Engineer: A phenylalanine on the target's N-terminal helix sits among hydrophobic side chains of our 85-residue minibinder. The target is an SseB protein N-terminal domain-containing protein from Eubacteriales, possibly just one domain.

Target sequence: MFKDLFKKKEVVDNNINFDVLVEKVKKMPFKEGQNFLWKETFSLDKWNFITKPVMDINDPRPFIGEVEGKGWMYVFTDGPHARKFGEAQRLVNADGSINTIAMEPAKAVEWLCKWEESGVYGIMFNAGEFCWFAPIANLKPIMEYLNGGNA

Starting binder: SIELQVNFTIPVIHDGKVFPVNVDVTLDQMEEVMEEMKKEGVVTDEELELMRRFKAGEELSDEERRRLYATMRRALERLAREYFQ

Predicted complex (target, then binder):
């Protein structure tokens, strides 16, 4: 009945392990590595945004950091990466659990554009480790380039 | 669709060793788990009602929210033991 909650780690992690992907990317020319990384990033089922501990499910509060005067939203390829960041940044519930918002990449880009209108500059994937980032304004062009043209 | 999730690390015993299992669960999935665990006596009517109030947008007290999260963890721990038998 609830086998998917546990079984998914055994199968999906083997196919979309971004730690393994990152090791390959480090051995590539920069431009090639970035294209490969973003292609796999947009191929994810869901993007995971870490939030502050939830008080009200109608108003989940994504965690937004400030780097050099600009707002950055933190996004993760999977739960384990989000957890590591949340623990390090003390974004945990009293029991040590964390809250996230998950959505499909295309939906995430639409949602992020609304945050850009409110002043958020960019996103950073898997912060605290080998991270990659982009201005929100670049996400839709990247998605269209990867989906329509396939570089 | 936008899904609110909770991520837990659940300790699991398998072959005499303890290893951590990381689980992401939506509130809908968690309610289903809690309904099953109520049938098994792990979750009370009051605890399941906390989840339903939370999902309906009611602001829970700090104590109620702590109780809800502890219940979710307890329910997942029982479910994990059953799965990893």
């Amino acid at each position: 009945m609830f086998k998917d909650l546990f079984k998914k780690k055994e199968v999906v992690d083997n196919n979309i392990n971004f730690d393994v992907l990152v090791e390959k990317v480090k051995k590539m020319p920069f431009k090639e590595g970035q294209n490969f990384l973003w292609k796999e990033t947009f191929s994810l089922d869901k993007w995971n945004f870490i939030t502050k501990p939830v008080m009200d499910i109608n108003d989940p509060r994504p965690f937004i950091g400030e780097v050099e005067g600009k707002g950055w939203m933190y996004v993760f390829t999977d739960g384990p990466h989000a957890r590591k960041f949340g623990e390090a940044q003390r974004l945990v519930n009293a029991d040590g659990s964390i809250n996230t918002i998950a959505m499909e990449p295309a939906k995430a880009v639409e949602w992020l554009c609304k945050w850009e209108e409110s002043g958020v500059y960019g996103i950073m994937f898997n912060a605290g480790e080998f991270c990659w980032f982009a201005p929100i304004a670049n996400l839709k062009p990247i998605m269209e380039y990867l989906n329509g043209g396939n570089a | 669709s936008i899904e609110l999730q909770v991520n837990f690390t659940i300790p699991v015993i398998h072959d005499g060793k303890v290893f951590p299992v990381n689980v992401d669960v939506t509130l809908d999935q968690m309610e289903e788990v809690m309904e099953e665990m109520k049938k098994e006596g792990v979750v009370t009517d009051e605890e399941l009602e906390l989840m339903r109030r939370f999902k309906a947008g009611e602001e829970l007290s700090d104590e109620e929210r702590r109780r809800l999260y502890a219940t979710m963890r307890r329910a997942l721990e029982r479910l994990a033991r059953e799965y990893f038998q």

Analyst: That is target F6, which meets the binder's second strand and third helix, while the binder's first strand pairs with target I98, T100 and A102. Every structure and binding effect we discuss is computed, not measured.

Engineer: What comes of the first trial, binder mutations V23I and F84W?

Analyst: Predicted binding is unchanged, so the start remains the working design. On the second strand, I23 touches target L5 and F6 as valine does. On the third helix, W84 keeps target F6 and adds K9, without evident benefit.

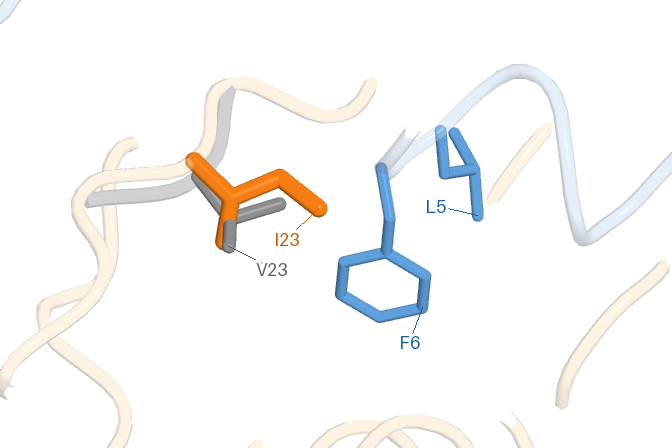
V23I, with the old side chain gray, the new one orange, and target L5 and F6 blue. Here and below, any dashes link polar atoms that lie close in one sampled model; some don't hold up in repeat predictions, and the text doesn't count them.

Engineer: And E3N with D24E?

Analyst: The pair is predicted to impair binding and is dropped. N3 keeps its backbone pairing with target A102 but loses the salt bridge to K46. That loss may outweigh E24's new hydrogen bond to the backbone of target G79.

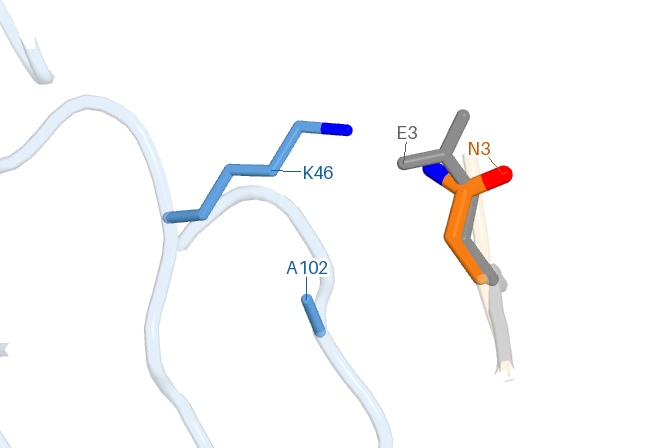
E3N beside target K46 and A102.

Engineer: What about E59L and L79A?

Analyst: This is expected to be a stronger binder and becomes the working design. Loop residue 59 goes from grazing target M55 to resting against D56. A79 retains target F2 and F6, and binder M37 now reaches F2. Perhaps alanine lets the helices settle differently, but neither mutation is isolated.

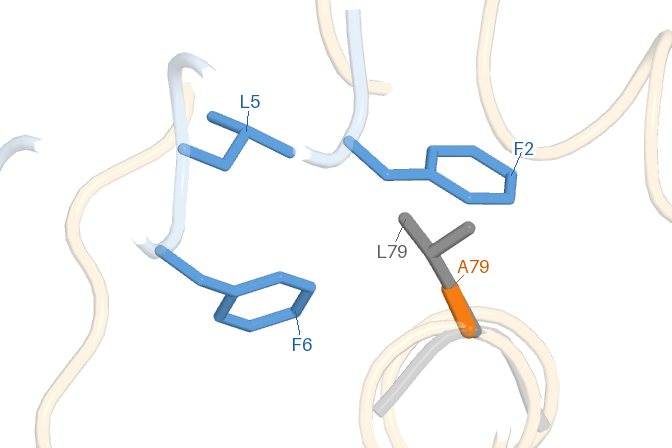
L79A near target F2, L5 and F6.

Engineer: How do V6I and F54H fare?

Analyst: Expected binding holds steady, and neither is kept. I6 stays at the fringe of the target strand, while H54, on the second helix, preserves the contact with target I57.

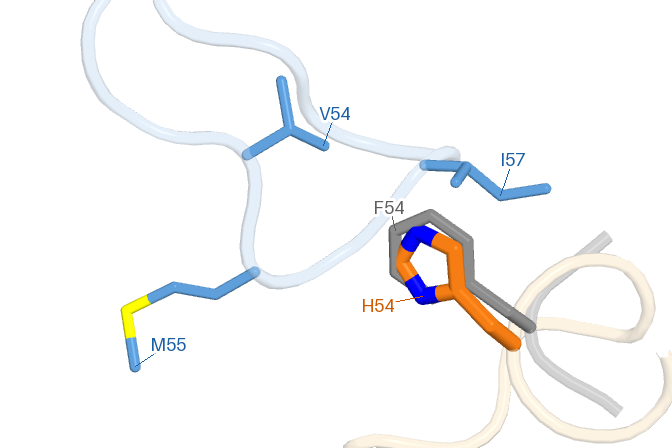
F54H near target V54, M55 and I57.

Engineer: And S1A, E32L and R65E?

Analyst: They are predicted to make little difference and are left behind. The binder loses a hydrogen bond to target E104 and its contact with M1. Position 65 withdraws from target M55, but binder L4 and F54 pick that residue up, possibly compensating.

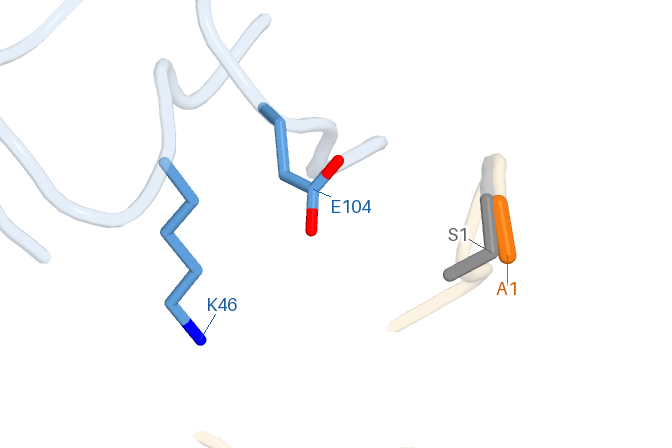
S1A near target K46 and E104.

Engineer: What happens with Q5R, N7I and N22M?

Analyst: Together they are predicted to improve binding, and all enter the working design. R5 and I7 give up side-chain hydrogen bonds but preserve the strand pairing. I7 now lies against target G79, R83 and T100, while M22 extends from target P80 to G79 and R83. Covering this helix with nonpolar side chains plausibly helps, since even arginine has a hydrocarbon stem.

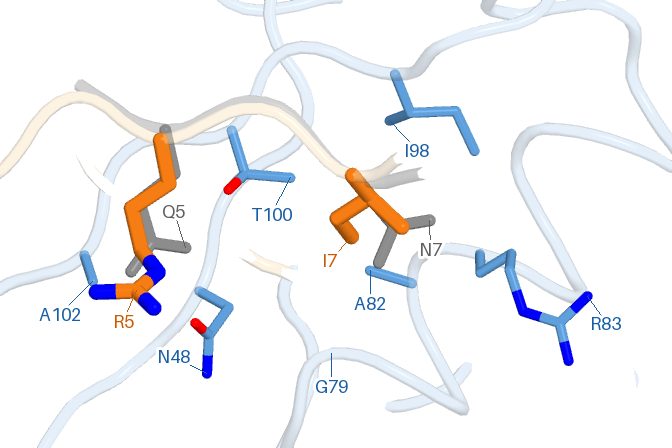
N7I and Q5R among target G79, R83, I98, T100 and A102.

Engineer: And V6I with V25I?

Analyst: An equally strong binder is expected, so both valines stay. Despite the added methylene groups, I6 still only skims the target strand and I25 still meets target L5.

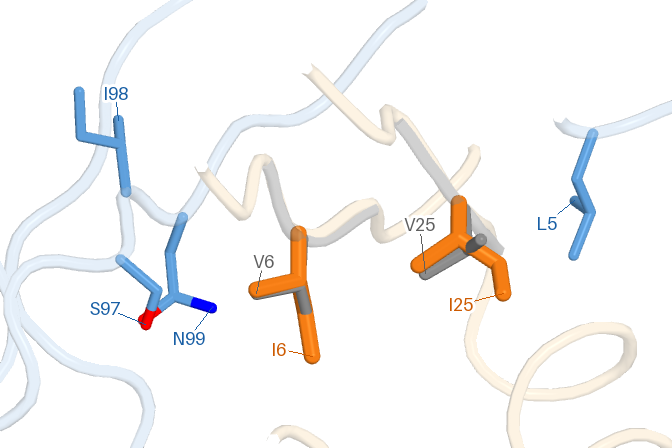
V6I and V25I with target L5, S97, I98 and N99.

Engineer: What do F8R and E82T do?

Analyst: They are predicted to impair binding greatly and are discarded. R8 keeps target S97 and forms a salt bridge with D95, but binder R73 loses its hydrogen bond to that aspartate's backbone, and binder T9 its bond to target E87. The new charge may disturb an existing polar network. Position 82 has no stable contact either way.

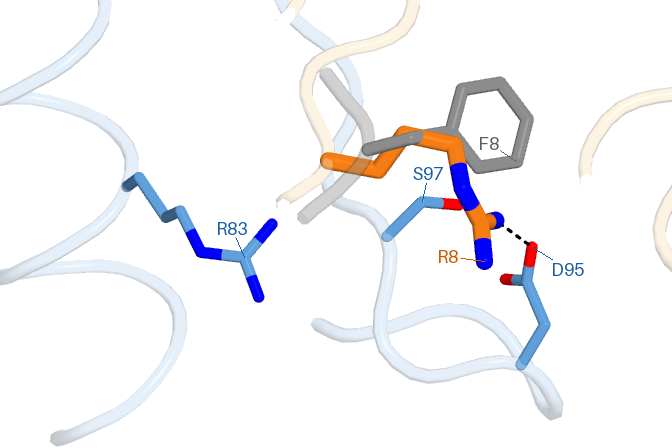
F8R beside target R83, D95 and S97.

Engineer: How about E32F, F54L and Y69L?

Analyst: Predicted binding stays level, and the working design stands. F32 gains target M1 and F2, while L54 shifts from target V54 and I57 to M55. L69 trades a hydrogen bond with target N99 for contact with N93, suggesting that bond is replaceable.

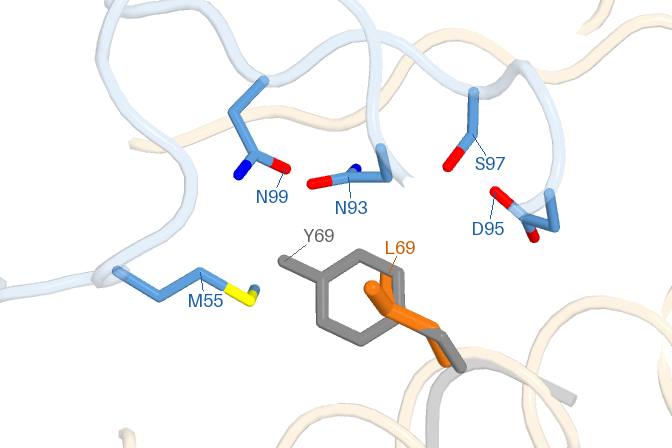
Y69L near target N93, D95 and N99.

Engineer: And E3D, V6A and Y69P?

Analyst: This variant is expected to be a much weaker binder and is set aside. D3 retains the salt bridge to target K46, and A6 remains peripheral. P69 touches target D95 instead of bonding to N99. Proline lacks a backbone amide hydrogen and may distort the third helix, though its effect is not isolated.

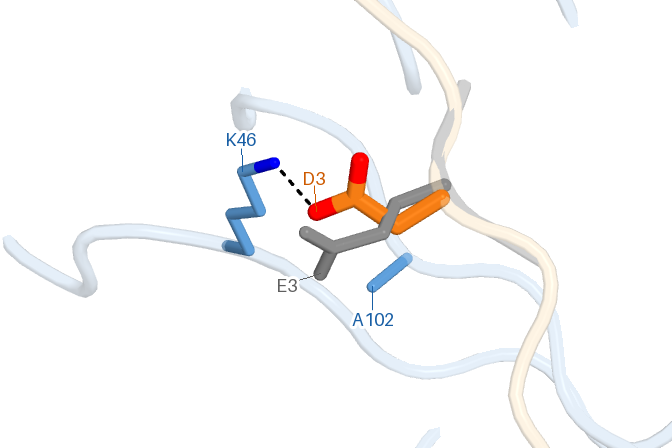
E3D beside target K46 and A102.

Engineer: What follows from L4F and F54M?

Analyst: A stronger binder is expected, and it becomes the working design. Where leucine touches target V54 and I57, F4 spans M55, I57, P60 and I101. M54 moves from target V54 and I57 to M55, which binder L27 also reaches. The ring may fill this hydrophobic patch better, with flexible methionine accommodating it.

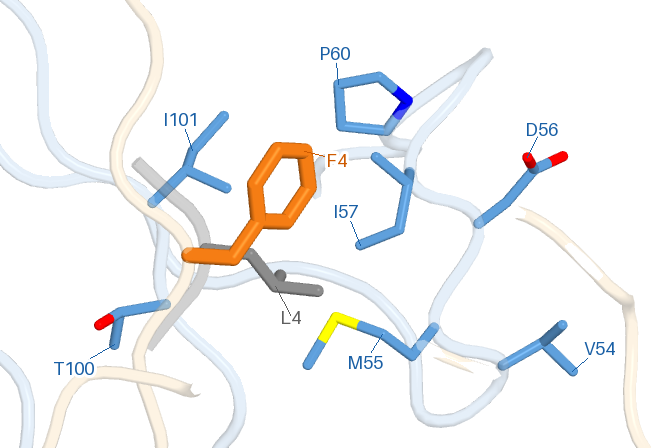
L4F among target M55, I57, P60 and I101.

Engineer: And F4Y with M22Q?

Analyst: These are predicted to impair binding, so neither stays. Y4 hydrogen-bonds to the backbone of target I57 but exchanges M55 for V54. Q22 bonds to target R83 while leaving G79 and P80. The new bonds may not repay the cost of stripping water from polar groups.

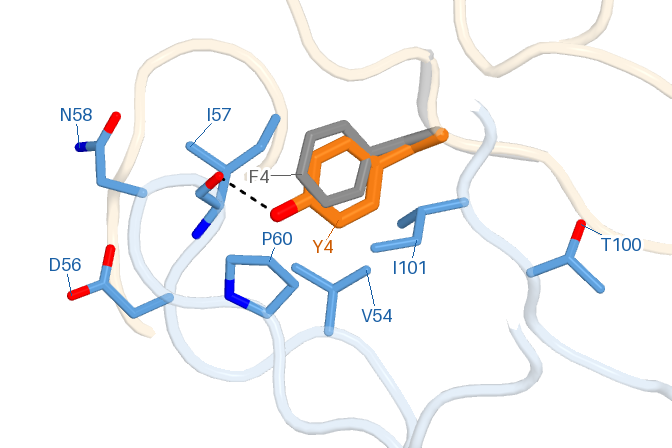
F4Y among target V54, I57, P60 and I101.

Engineer: What about F4Y with E36D and M54F?

Analyst: The result is expected to be a weaker binder and is not kept. Y4 again bonds to target I57 and loses M55, as does position 54, while D36 still touches target F2. Reduced coverage of M55 is a plausible cause.

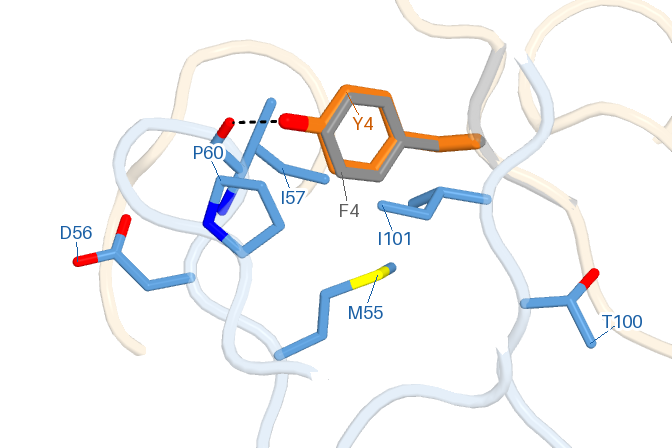
F4Y near target M55, I57, P60 and I101.

Engineer: How do M22L and L27N fare?

Analyst: They are predicted to impair binding severely and are dropped. L22 holds target P80 and R83 but misses G79. On the first helix, polar N27 loses leucine's contact with target M55. These modest contact changes do not fully explain so large an effect.

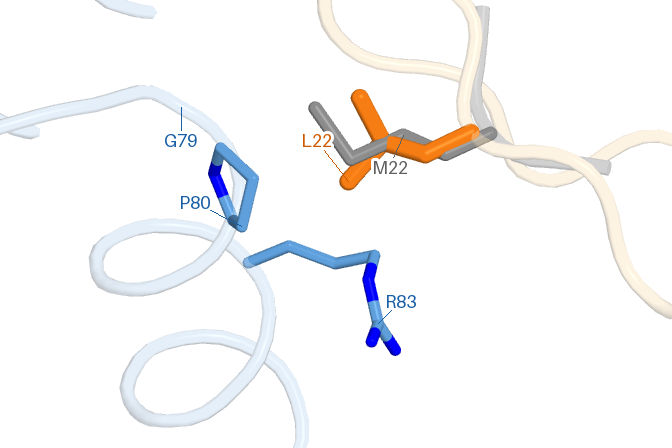
M22L beside target G79, P80 and R83.

Engineer: And E3D, V6E and Y83I?

Analyst: A far weaker binder is expected, so the working design stands. D3 still pairs with target K46, E6 gains a hydrogen bond to target N99, and I83 adds target F2 to K3 and F6. However, binder F4 and L27 lose target M55. A charge near that hydrophobic patch may be costly, but any of the mutations could contribute.

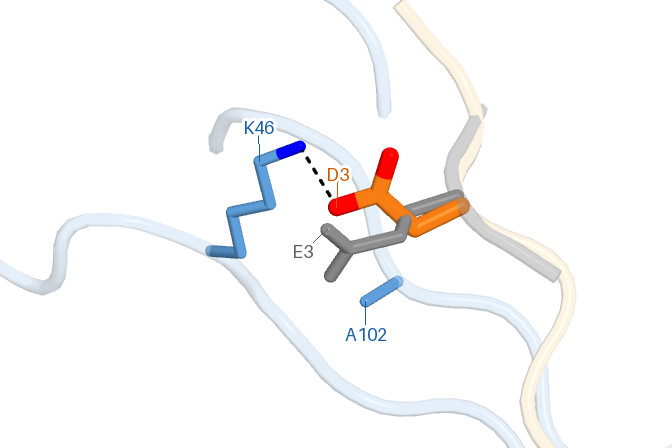
E3D with target K46 and A102.

Engineer: What comes of M22F, L59I and Y69E?

Analyst: The combination is predicted to impair binding sharply and is discarded. F22 keeps only target R83, and E69 leaves target N93 and N99, perhaps repelled by nearby D95. I59 maintains contact with target D56, making the other mutations likelier causes.

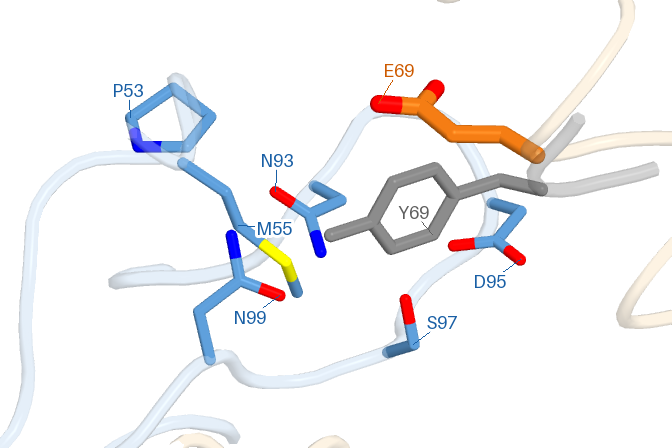
Y69E near target N93, D95 and N99.

Engineer: And V6I with M22Q?

Analyst: Predicted binding is about the same, and neither is adopted. I6 now rests against target M55, while Q22 again trades target G79 and P80 for a bond to R83. Since glutamine seems tolerable here, F4Y is the likelier liability in their shared trial.

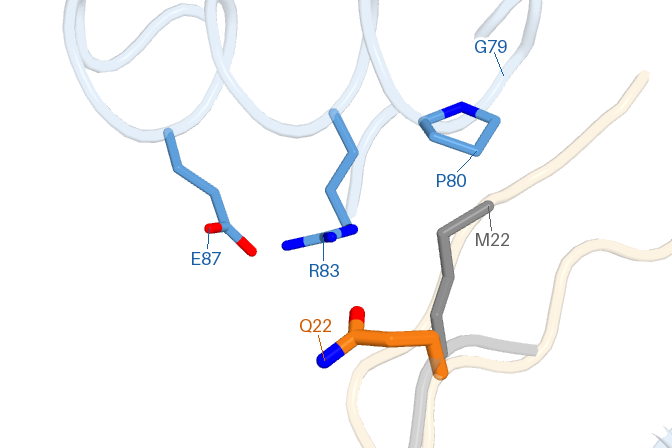
M22Q beside target G79, P80, R83 and E87.

Engineer: What about E32Y and K55R?

Analyst: This is expected to be a much weaker binder and is not carried forward. Y32 gains target F2, and position 55 still only brushes target I57. Binder F4 loses target M55 and binder I7 loses target G79, but the contacts give no clear reason for the size of the drop.

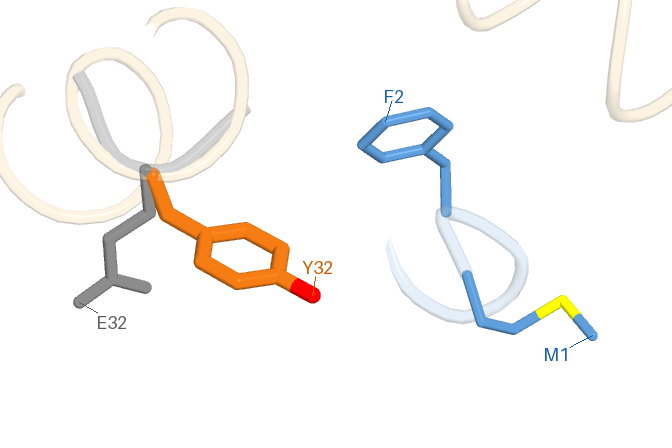
E32Y near target M1 and F2.

Engineer: Which design is best overall?

Analyst: The one carrying L4F, Q5R, N7I, N22M, F54M, E59L and L79A. It is expected to be a far stronger binder than the start, and its interface is modelled with confidence.

Final binder: SIEFRVIFTIPVIHDGKVFPVMVDVTLDQMEEVMEEMKKEGVVTDEELELMRRMKAGELLSDEERRRLYATMRRALERAAREYFQ

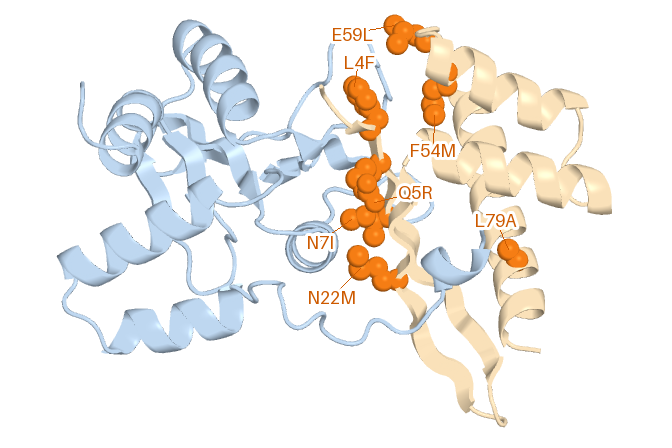
The final complex, with the target pale blue, the binder pale orange, and side chains that differ from the start as orange spheres.

Engineer: So what does this target want from a binder?

Analyst: The predictions favor a strand paired with target I98, T100 and A102, with glutamate at binder position 3 facing target K46. Around target M55, they favor phenylalanine at binder position 4, supported by nonpolar L27 and M54. Binder I7 and M22 cover the target helix around R83, though glutamine appears acceptable at 22. Target F2 and F6 suit a hydrophobic cradle including small A79 and aromatic Y83 and F84. Binder T9, Y69 and R73 supply polar contacts.

Mutations come in groups, so individual blame is uncertain. Still, the predictions argue against shortening binder E3, tyrosine at 4, glutamate at 6, arginine at 8, asparagine at 27, proline or glutamate at 69, and E32Y paired with K55R. They give little reason to add a hydrogen bond or salt bridge at the expense of existing contacts.